The target was a putative RNA-binding protein of the YhbY family from Parascardovia denticolens, or possibly one domain of it: MARPLTKTQLKTLKTMAMPLKPLLIIGKNNVTDAVVKQAFGLLAQKELIKIQVLADTSEVTVKEAAEDLAGQLGATVVSAMGNRAVLFKRSSRKDIEHIKLGA

The starting design was a minibinder of 90 residues: GYVVIRSELTTPNGYTVFVDVTVRRGLTPTVVSATLEDDTLTLVLKVGDREVTVTFDNASDAKRNKAFSATVRDGDDEIDVDVLLLRPRQ

Predicted complex (target, then binder):
Amino acid sequence: MARPLTKTQLKTLKTMAMPLKPLLIIGKNNVTDAVVKQAFGLLAQKELIKIQVLADTSEVTVKEAAEDLAGQLGATVVSAMGNRAVLFKRSSRKDIEHIKLGA
Amino acid sequence: GYVVIRSELTTPNGYTVFVDVTVRRGLTPTVVSATLEDDTLTLVLKVGDREVTVTFDNASDAKRNKAFSATVRDGDDEIDVDVLLLRPRQ
């Protein structure tokens, strides 16, 4: 299990995420297997991604969708506000540029 | 550098497994099999003439997909393995 993120590391990730465009769009069907597969690949390559939830459903908020997706993938929800959320997962892949978080 | 070799396999008992193997350029790993038995997911990789086995315990969940990662050693090289195990189809 990866080490939990510190408050400082979360703040760094939130700042880094501000200019990101959503790479993953979640529609009315919420977190499907296709969404999980897309997020799996995106997190392995980019470590930090922004998602957007289009649905205004009564049963699923952006926070609920983000927590479900992160739970399946072993990722951390960095932020969830409005219709967007940010997920982080350290990648062990050696073919990418890894995000530096410091202590 | 490095390259990623992507595979999709089905276990004998019906699980879909996506496997990304990251290796140094020049190595040619192949995912030979994926088996889920006794809640352990076993992958067999073939790297040249050698087989490398990777296992993940507590792997299945009938209701949830799961992701796993490991780094395995093949001689002086390290091989990164990233796995997405989908729950059984309905």
């Amino acid at each position: 299990m990866a080490r939990p993120l510190t408050k400082t590391q979360l703040k760094t990730l939130k700042t880094m995420a501000m200019p990101l465009k959503p790479l993953l769009i979640i529609g009315k069907n919420n977190v499907t297997d296709a969404v999980v597969k897309q997020a799996f690949g995106l997190l392995a390559q980019k470590e930090l991604i922004k998602i957007q939830v289009l649905a205004d459903t009564s049963e699923v908020t952006v926070k609920e969708a983000a927590e479900d997706l992160a739970g399946q993938l072993g990722a951390t929800v960095v932020s969830a506000m409005g219709n967007r959320a940010v997920l982080f997962k350290r990648s062990s892949r050696k073919d990418i540029e890894h995000i530096k978080l410091g202590a | 550098g490095y390259v990623v070799i992507r595979s999709e396999l089905t276990t004998p008992n019906g699980y879909t497994v996506f496997v990304d193997v990251t290796v140094r350029r020049g190595l040619t790993p192949t995912v030979v099999s994926a088996t889920l038995e006794d809640d352990t997911l076993t992958l067999v990789l073939k790297v040249g003439d050698r087989e490398v086995t990777v296992t993940f315990d507590n792997a299945s969940d009938a209701k949830r997909n799961k992701a796993f990662s490991a780094t395995v050693r093949d001689g002086d090289d390290e091989i990164d393995v990233d796995v997405l195990l989908l729950r059984p189809r309905q």

The site had a helical part, made of target residues D33, V36, K37, F40, G41, A44, E67, D68, G71, Q72 and L73, and a loop part, made of K89, S92, R93, K94 and D95. All structures and effects on binding described here were computed, and none was measured. Each candidate was made from the running best, initially the starting design, and compared with it.

The first candidate changed T to E at position 22 and R to L at position 64. On the binder's second strand, T22 had packed on target D95, while the loop residue R64 had formed a salt bridge and a backbone hydrogen bond with target D68. Computed binding went down sharply. E22 hydrogen-bonded to the target backbone at K94 and D95 but brought its negative charge close to D95, and L64 had no steady contact. Either repulsion or lost contacts could have been responsible.

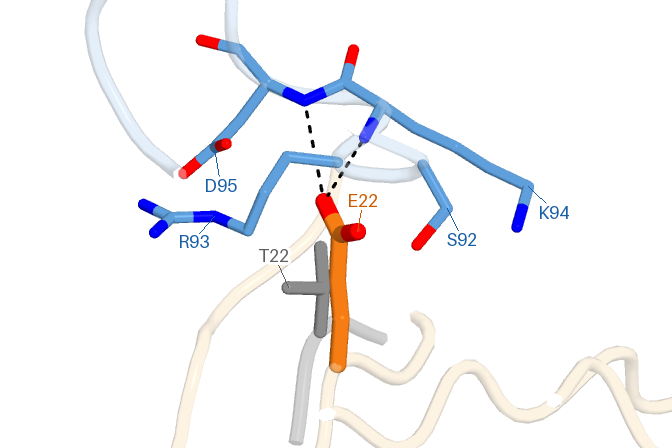
T to E at position 22 near target S92, R93, K94 and D95, with the old side chain in gray, the new one in orange and target residues in blue. In every panel, a dashed line is a polar contact in that particular model; the description keeps to bonds found in a majority of the models.

Next came N to R at position 65, a loop site where asparagine had hydrogen-bonded to target D33 and Q72. The mutation was expected to reduce affinity. Arginine formed a salt bridge with D33, still bonded to Q72 and packed on target T32 and V36, but the neighboring R64 lost its salt bridge. The longer side chain may have fitted only by disturbing the loop.

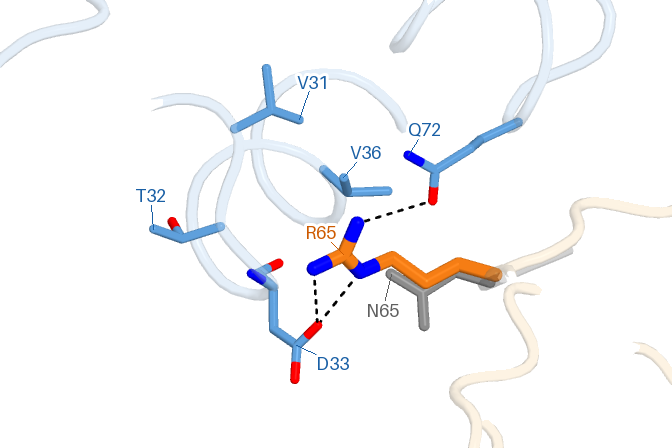
N to R at position 65, with target V31, T32, D33, V36 and Q72.

Two mutations on the seventh strand followed, E to D at position 78 and L to I at position 84. E78 had paired with target K94, and L84 had packed on target V36, K37 and F40. Together they were computed to be highly unfavorable, and no reliable binding arrangement emerged. Although conservative, one shortened an acid's reach and the other moved a branch toward the backbone, and either might have spoiled the fit.

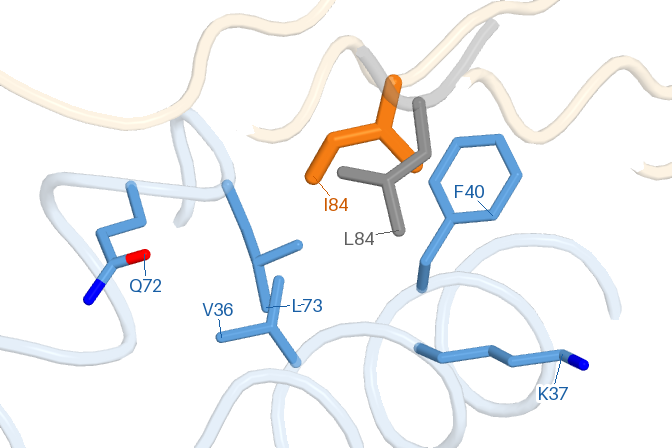
L to I at position 84, with target V36, K37, F40, Q72 and L73.

Another candidate combined A to P at position 67 with V to L at position 83. A67, on the sixth strand, had rested against target F40 and L73, whereas V83 had only grazed F40. Computed binding fell steeply, and the binder could not be placed with confidence. Proline lacks the backbone NH used in strand pairing, which made it a plausible culprit, though it was not tested alone.

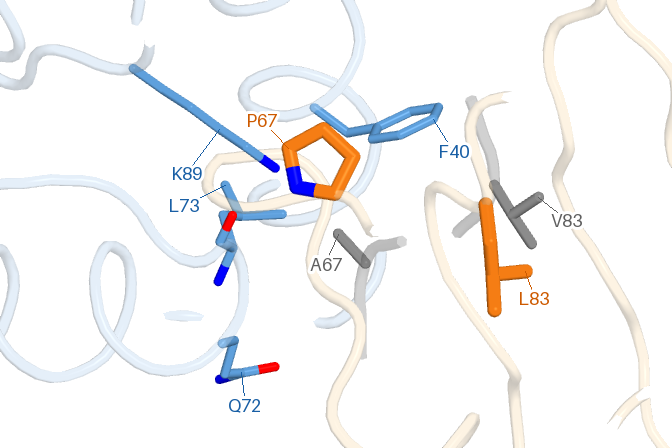
A to P at position 67 and V to L at position 83, laid onto the earlier design's pose, with target F40, Q72, L73 and K89.

Farther along the sixth strand, T to A at position 71 replaced a side chain that had brushed target S92 and K94. Computed binding was essentially unchanged, and the running best stood. Alanine made no steady contact, suggesting that the threonine had contributed little.

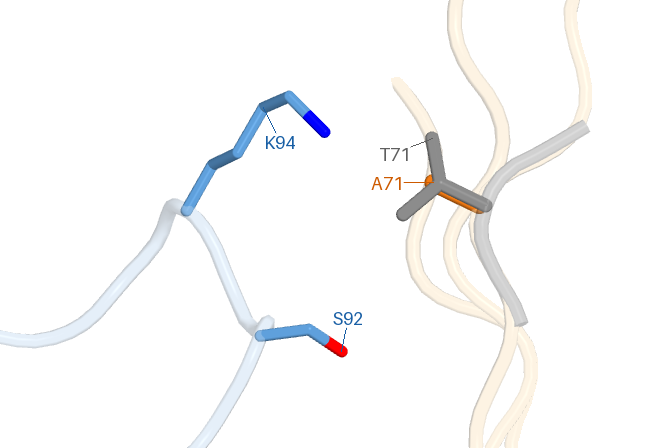
T to A at position 71, with target S92 and K94.

The leucine lying on target V36, K37 and F40 was then mutated alone, L to V at position 84. This was expected to reduce affinity greatly, and the complex had no dependable pose. Valine, like the earlier isoleucine, branches next to the backbone, so this hydrophobic patch probably needed leucine's particular shape and reach.

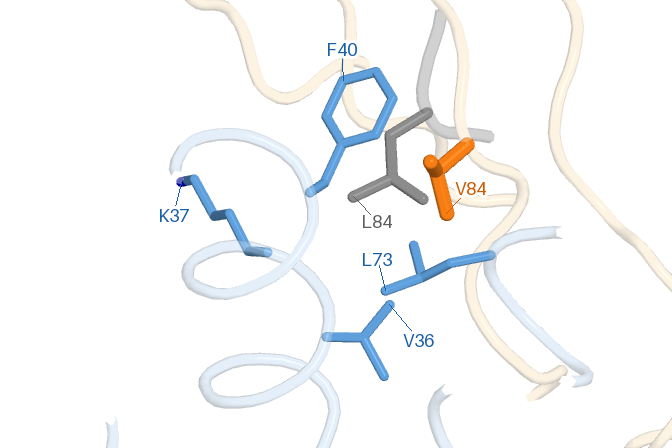
L to V at position 84, with target V36, K37, F40 and L73.

T to E at position 22 returned alongside A to R at position 67, altering the residues that had packed on target D95 and on target F40 and L73, respectively. The pair was computed to be strongly unfavorable, with no convincing docked structure. Arginine may have been too large and polar for the alanine's place, but E22 had also appeared in an earlier loss.

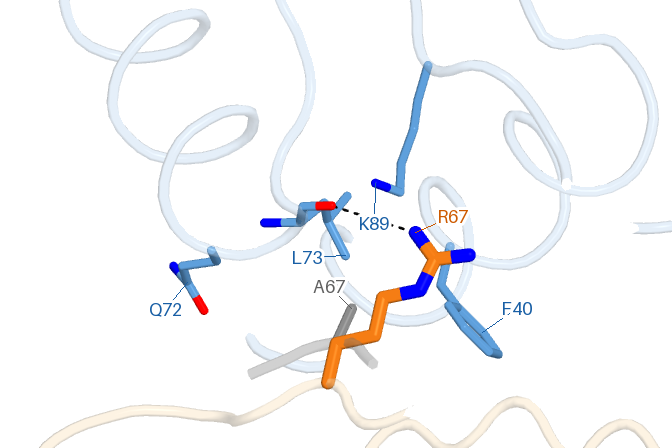
A to R at position 67, with target F40, Q72, L73 and K89.

On the second strand, F to Q at position 18 replaced a ring that had packed on target K37. Computed binding stayed about level, and the mutation was not kept. Glutamine only skimmed K37 and F40, while binder E8 gained a salt bridge with K37, perhaps offsetting the lost packing.

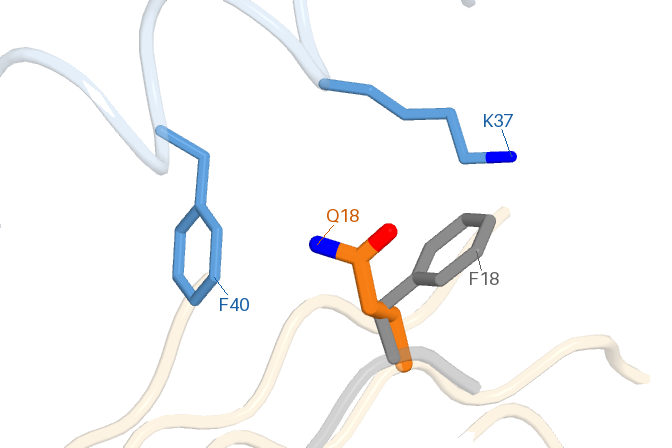
F to Q at position 18, with target K37 and F40.

Nearby, D to Y at position 20 altered a residue that had been in marginal contact with target F40 and R93. Computed binding went down by a wide margin. Tyrosine packed on target F40 and G41, and binder R64, N65 and R87 also gained contacts, so the contacts did not explain the loss.

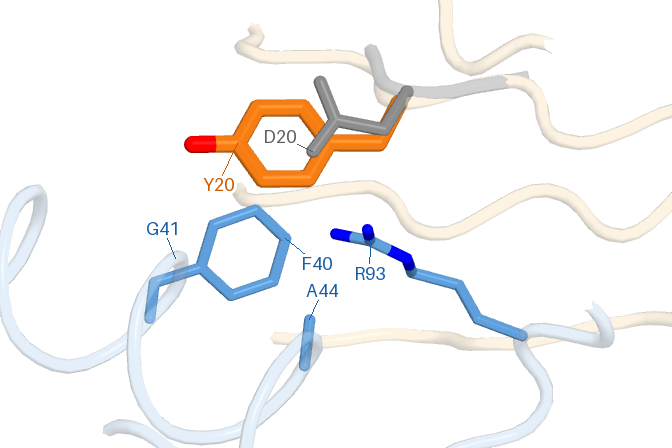
D to Y at position 20, with target F40, G41, A44 and R93.

The next mutation was V to K at position 83, where valine had lightly touched target F40. A large drop in affinity was expected, and the binder's placement became uncertain. Valine favors strands and may have supported the sheet around L84, a role that neither lysine nor the earlier leucine would necessarily fill.

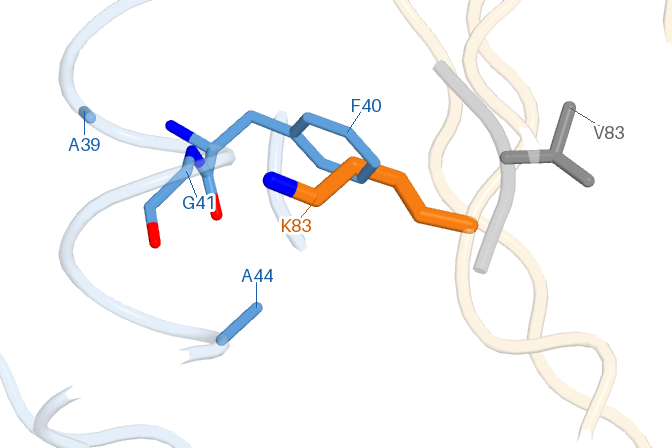
V to K at position 83, laid onto the earlier design's pose, with target A39, F40, G41 and A44.

R to E at position 64 was then paired with A to E at position 67. The arginine had bonded to target D68, and the alanine had met target F40 and L73. Computed binding dropped heavily, leaving no trustworthy pose. One new acid could have repelled D68 and the other could have pressed a charge against hydrophobic side chains, but their effects were not separable.

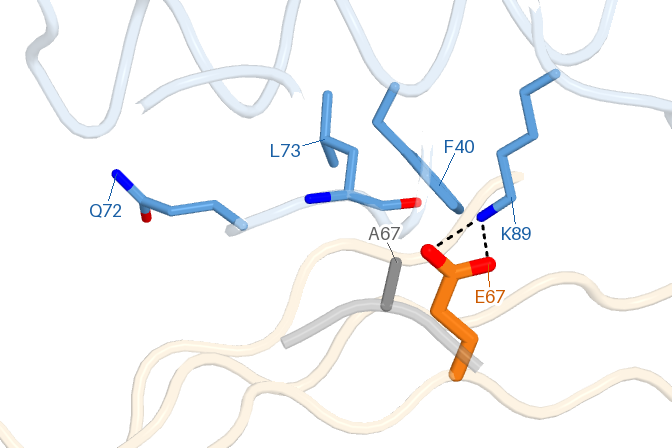
A to E at position 67, with target F40, Q72, L73 and K89.

The phenylalanine against target K37 was changed again, this time F to V at position 18. The mutation was expected to enhance affinity, and this candidate became the running best. Valine still packed on K37, and binder E8 gained a salt bridge to that lysine, although binder R64 and R87 lost theirs to target D68 and D33. Glutamine had also admitted E8, so valine's advantage probably lay in making room while preserving hydrophobic packing.

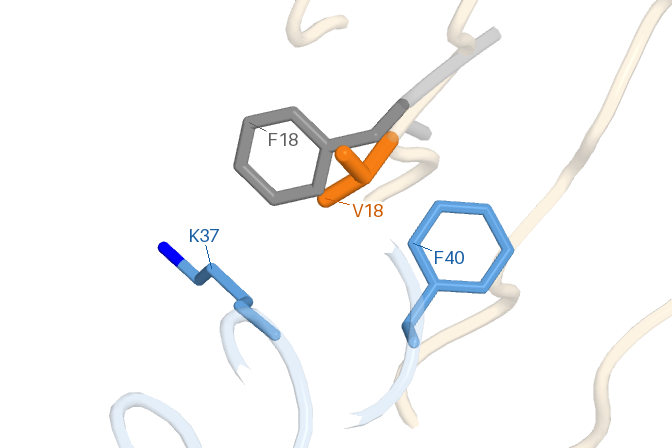
F to V at position 18, with target K37 and F40.

With V18 in place, a candidate introduced R to Q at position 6 and T to S at position 71. R6, on the first strand, had grazed target K37, F40 and G41, and T71 had grazed target S92 and K94. Computed binding went down. Neither replacement held a steady contact, and binder D80 lost its hydrogen bond to the K94 backbone. Since alanine had been tolerated at 71, losing R6 seemed the likelier cause.

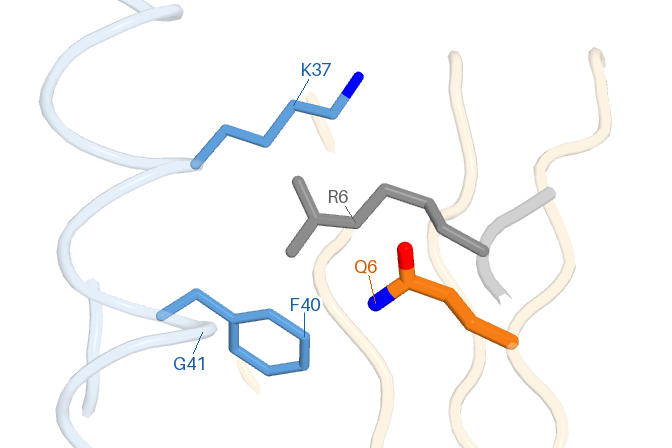
R to Q at position 6, with target K37, F40 and G41.

R to M at position 6 removed the same light contacts, now together with D to E at position 80. On the seventh strand, D80 had packed on target R93 and held target K94 through a salt bridge and a backbone hydrogen bond. The combination was computed to be unfavorable. M6 found no steady partner, E80 only brushed target S92 and K94, and binder D82 stopped packing on target F40. Glutamate may have been too long for this spot, although the missing R6 could also have mattered.

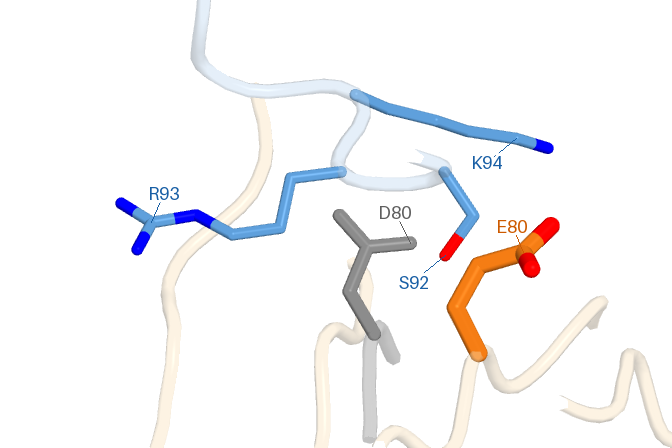
D to E at position 80, with target S92, R93 and K94.

The following candidate carried N to S at position 65 and T to Y at position 71. N65 had hydrogen-bonded to target D33 and Q72, while T71 had sat at the fringe of target S92 and K94. Affinity was expected to remain much the same, and neither mutation was retained. Serine bonded to Q72 but not D33, tyrosine packed on K94, and binder A67 lost contact with target L73. Gains and losses may have canceled.

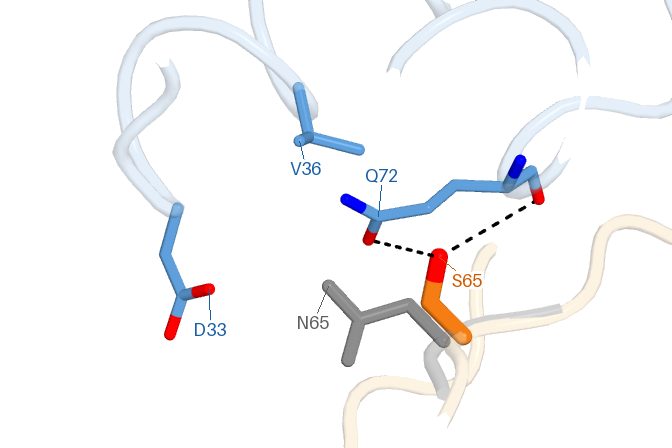
N to S at position 65, with target D33, V36 and Q72.

On the sixth strand, S to R at position 69 replaced a residue in slight contact with target S92. Computed binding declined. Arginine hydrogen-bonded to the backbone of target R90 but lay close to target K89, and repulsion from this basic loop probably outweighed the new bond.

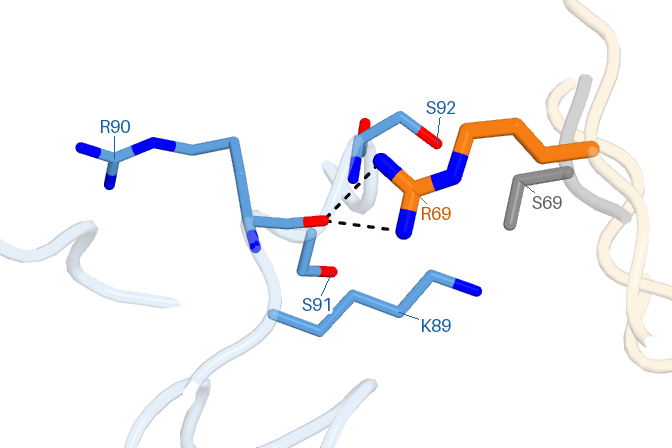
S to R at position 69, with target K89, R90, S91 and S92.

T to E at position 30 concerned a third-strand residue with no steady target contact. It left computed binding about where it was and was not kept. Glutamate made no steady contact either, as suited a position away from the interface.

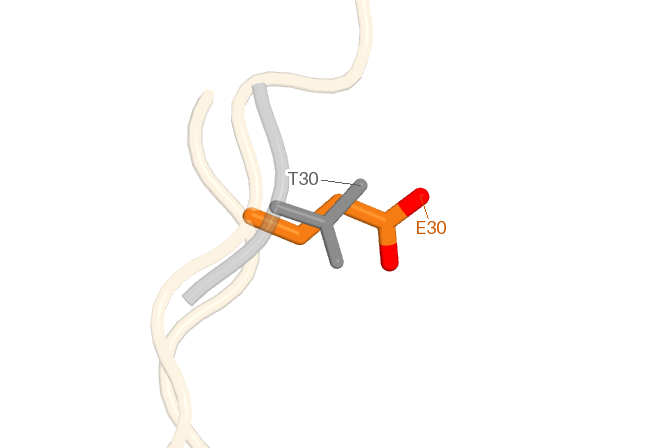
T to E at position 30, with no target residue close enough to be drawn.

A further candidate joined V to T at position 52 with D to V at position 80. V52, on the fifth strand, had no steady target contact, whereas D80 had packed on target R93 and bonded to target K94. Computed binding went up, making this the running best. T52 stayed clear of the target, V80 packed on target S92 and R93, and binder S69 gained a hydrogen bond to S92. A compact, strand-favoring valine may have seated the loop better than the acid had, though a contribution from T52 could not be excluded.

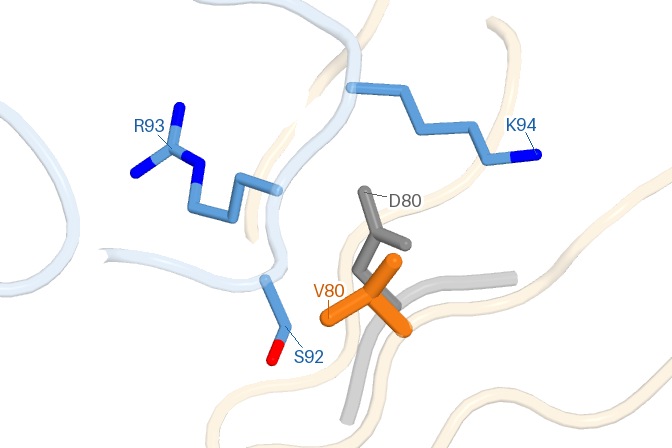
D to V at position 80, with target S92, R93 and K94.

On this background, D to R at position 61 was combined with S to R at position 69. The loop residue D61 had no steady target contact, and S69 had hydrogen-bonded to target S92. The pair was expected to reduce affinity. R61 remained out of contact, while R69 bonded to target R90 and S92 but again approached target K89. Binder V18 lost its packing on target F40, and binder R89 its salt bridge with target D33. The result was consistent with the repulsion inferred for R69 alone.

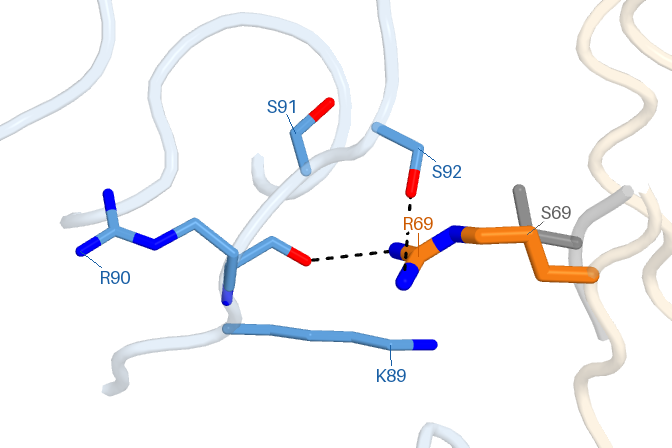
S to R at position 69, with target K89, R90, S91 and S92.

The best design overall carried F to V at position 18, V to T at position 52 and D to V at position 80. Its modelled interface was confident, and its computed binding was far better than the starting design's: GYVVIRSELTTPNGYTVVVDVTVRRGLTPTVVSATLEDDTLTLVLKVGDRETTVTFDNASDAKRNKAFSATVRDGDDEIVVDVLLLRPRQ

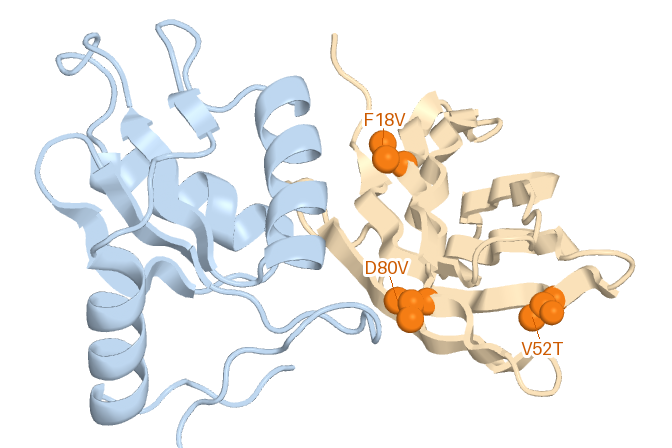
The whole final complex, with the target in pale blue, the binder in pale orange and side chains that differ from the start as orange spheres.

Taken together, the predictions favored close hydrophobic packing on the target's V36, K37, F40 and L73. On the binder this meant leucine at 84, valine at 18 and probably a small alanine at 67, supported by valine at 83, with D82 and L86 adding packing. Around this center, binder E8, E78 and R89 paired with target K37, K94 and D33, respectively, and a short polar residue at 65 hydrogen-bonded to target Q72. Against the target's S92 and R93, the preferred binder residues were compact and uncharged, serine at 69 and valine at 80.

The predictions disfavored valine at binder position 84, lysine at 83, tyrosine at 20, and arginine at 65 or at 69, the latter beside the target's basic loop. Proline or charged residues at 67, glutamate at 22 and replacements of R6 or R64 also accompanied losses, though only in combination with other mutations. Additional contacts did not reliably raise computed binding, and both improvements gave up salt bridges while placing a small hydrophobic side chain against the target.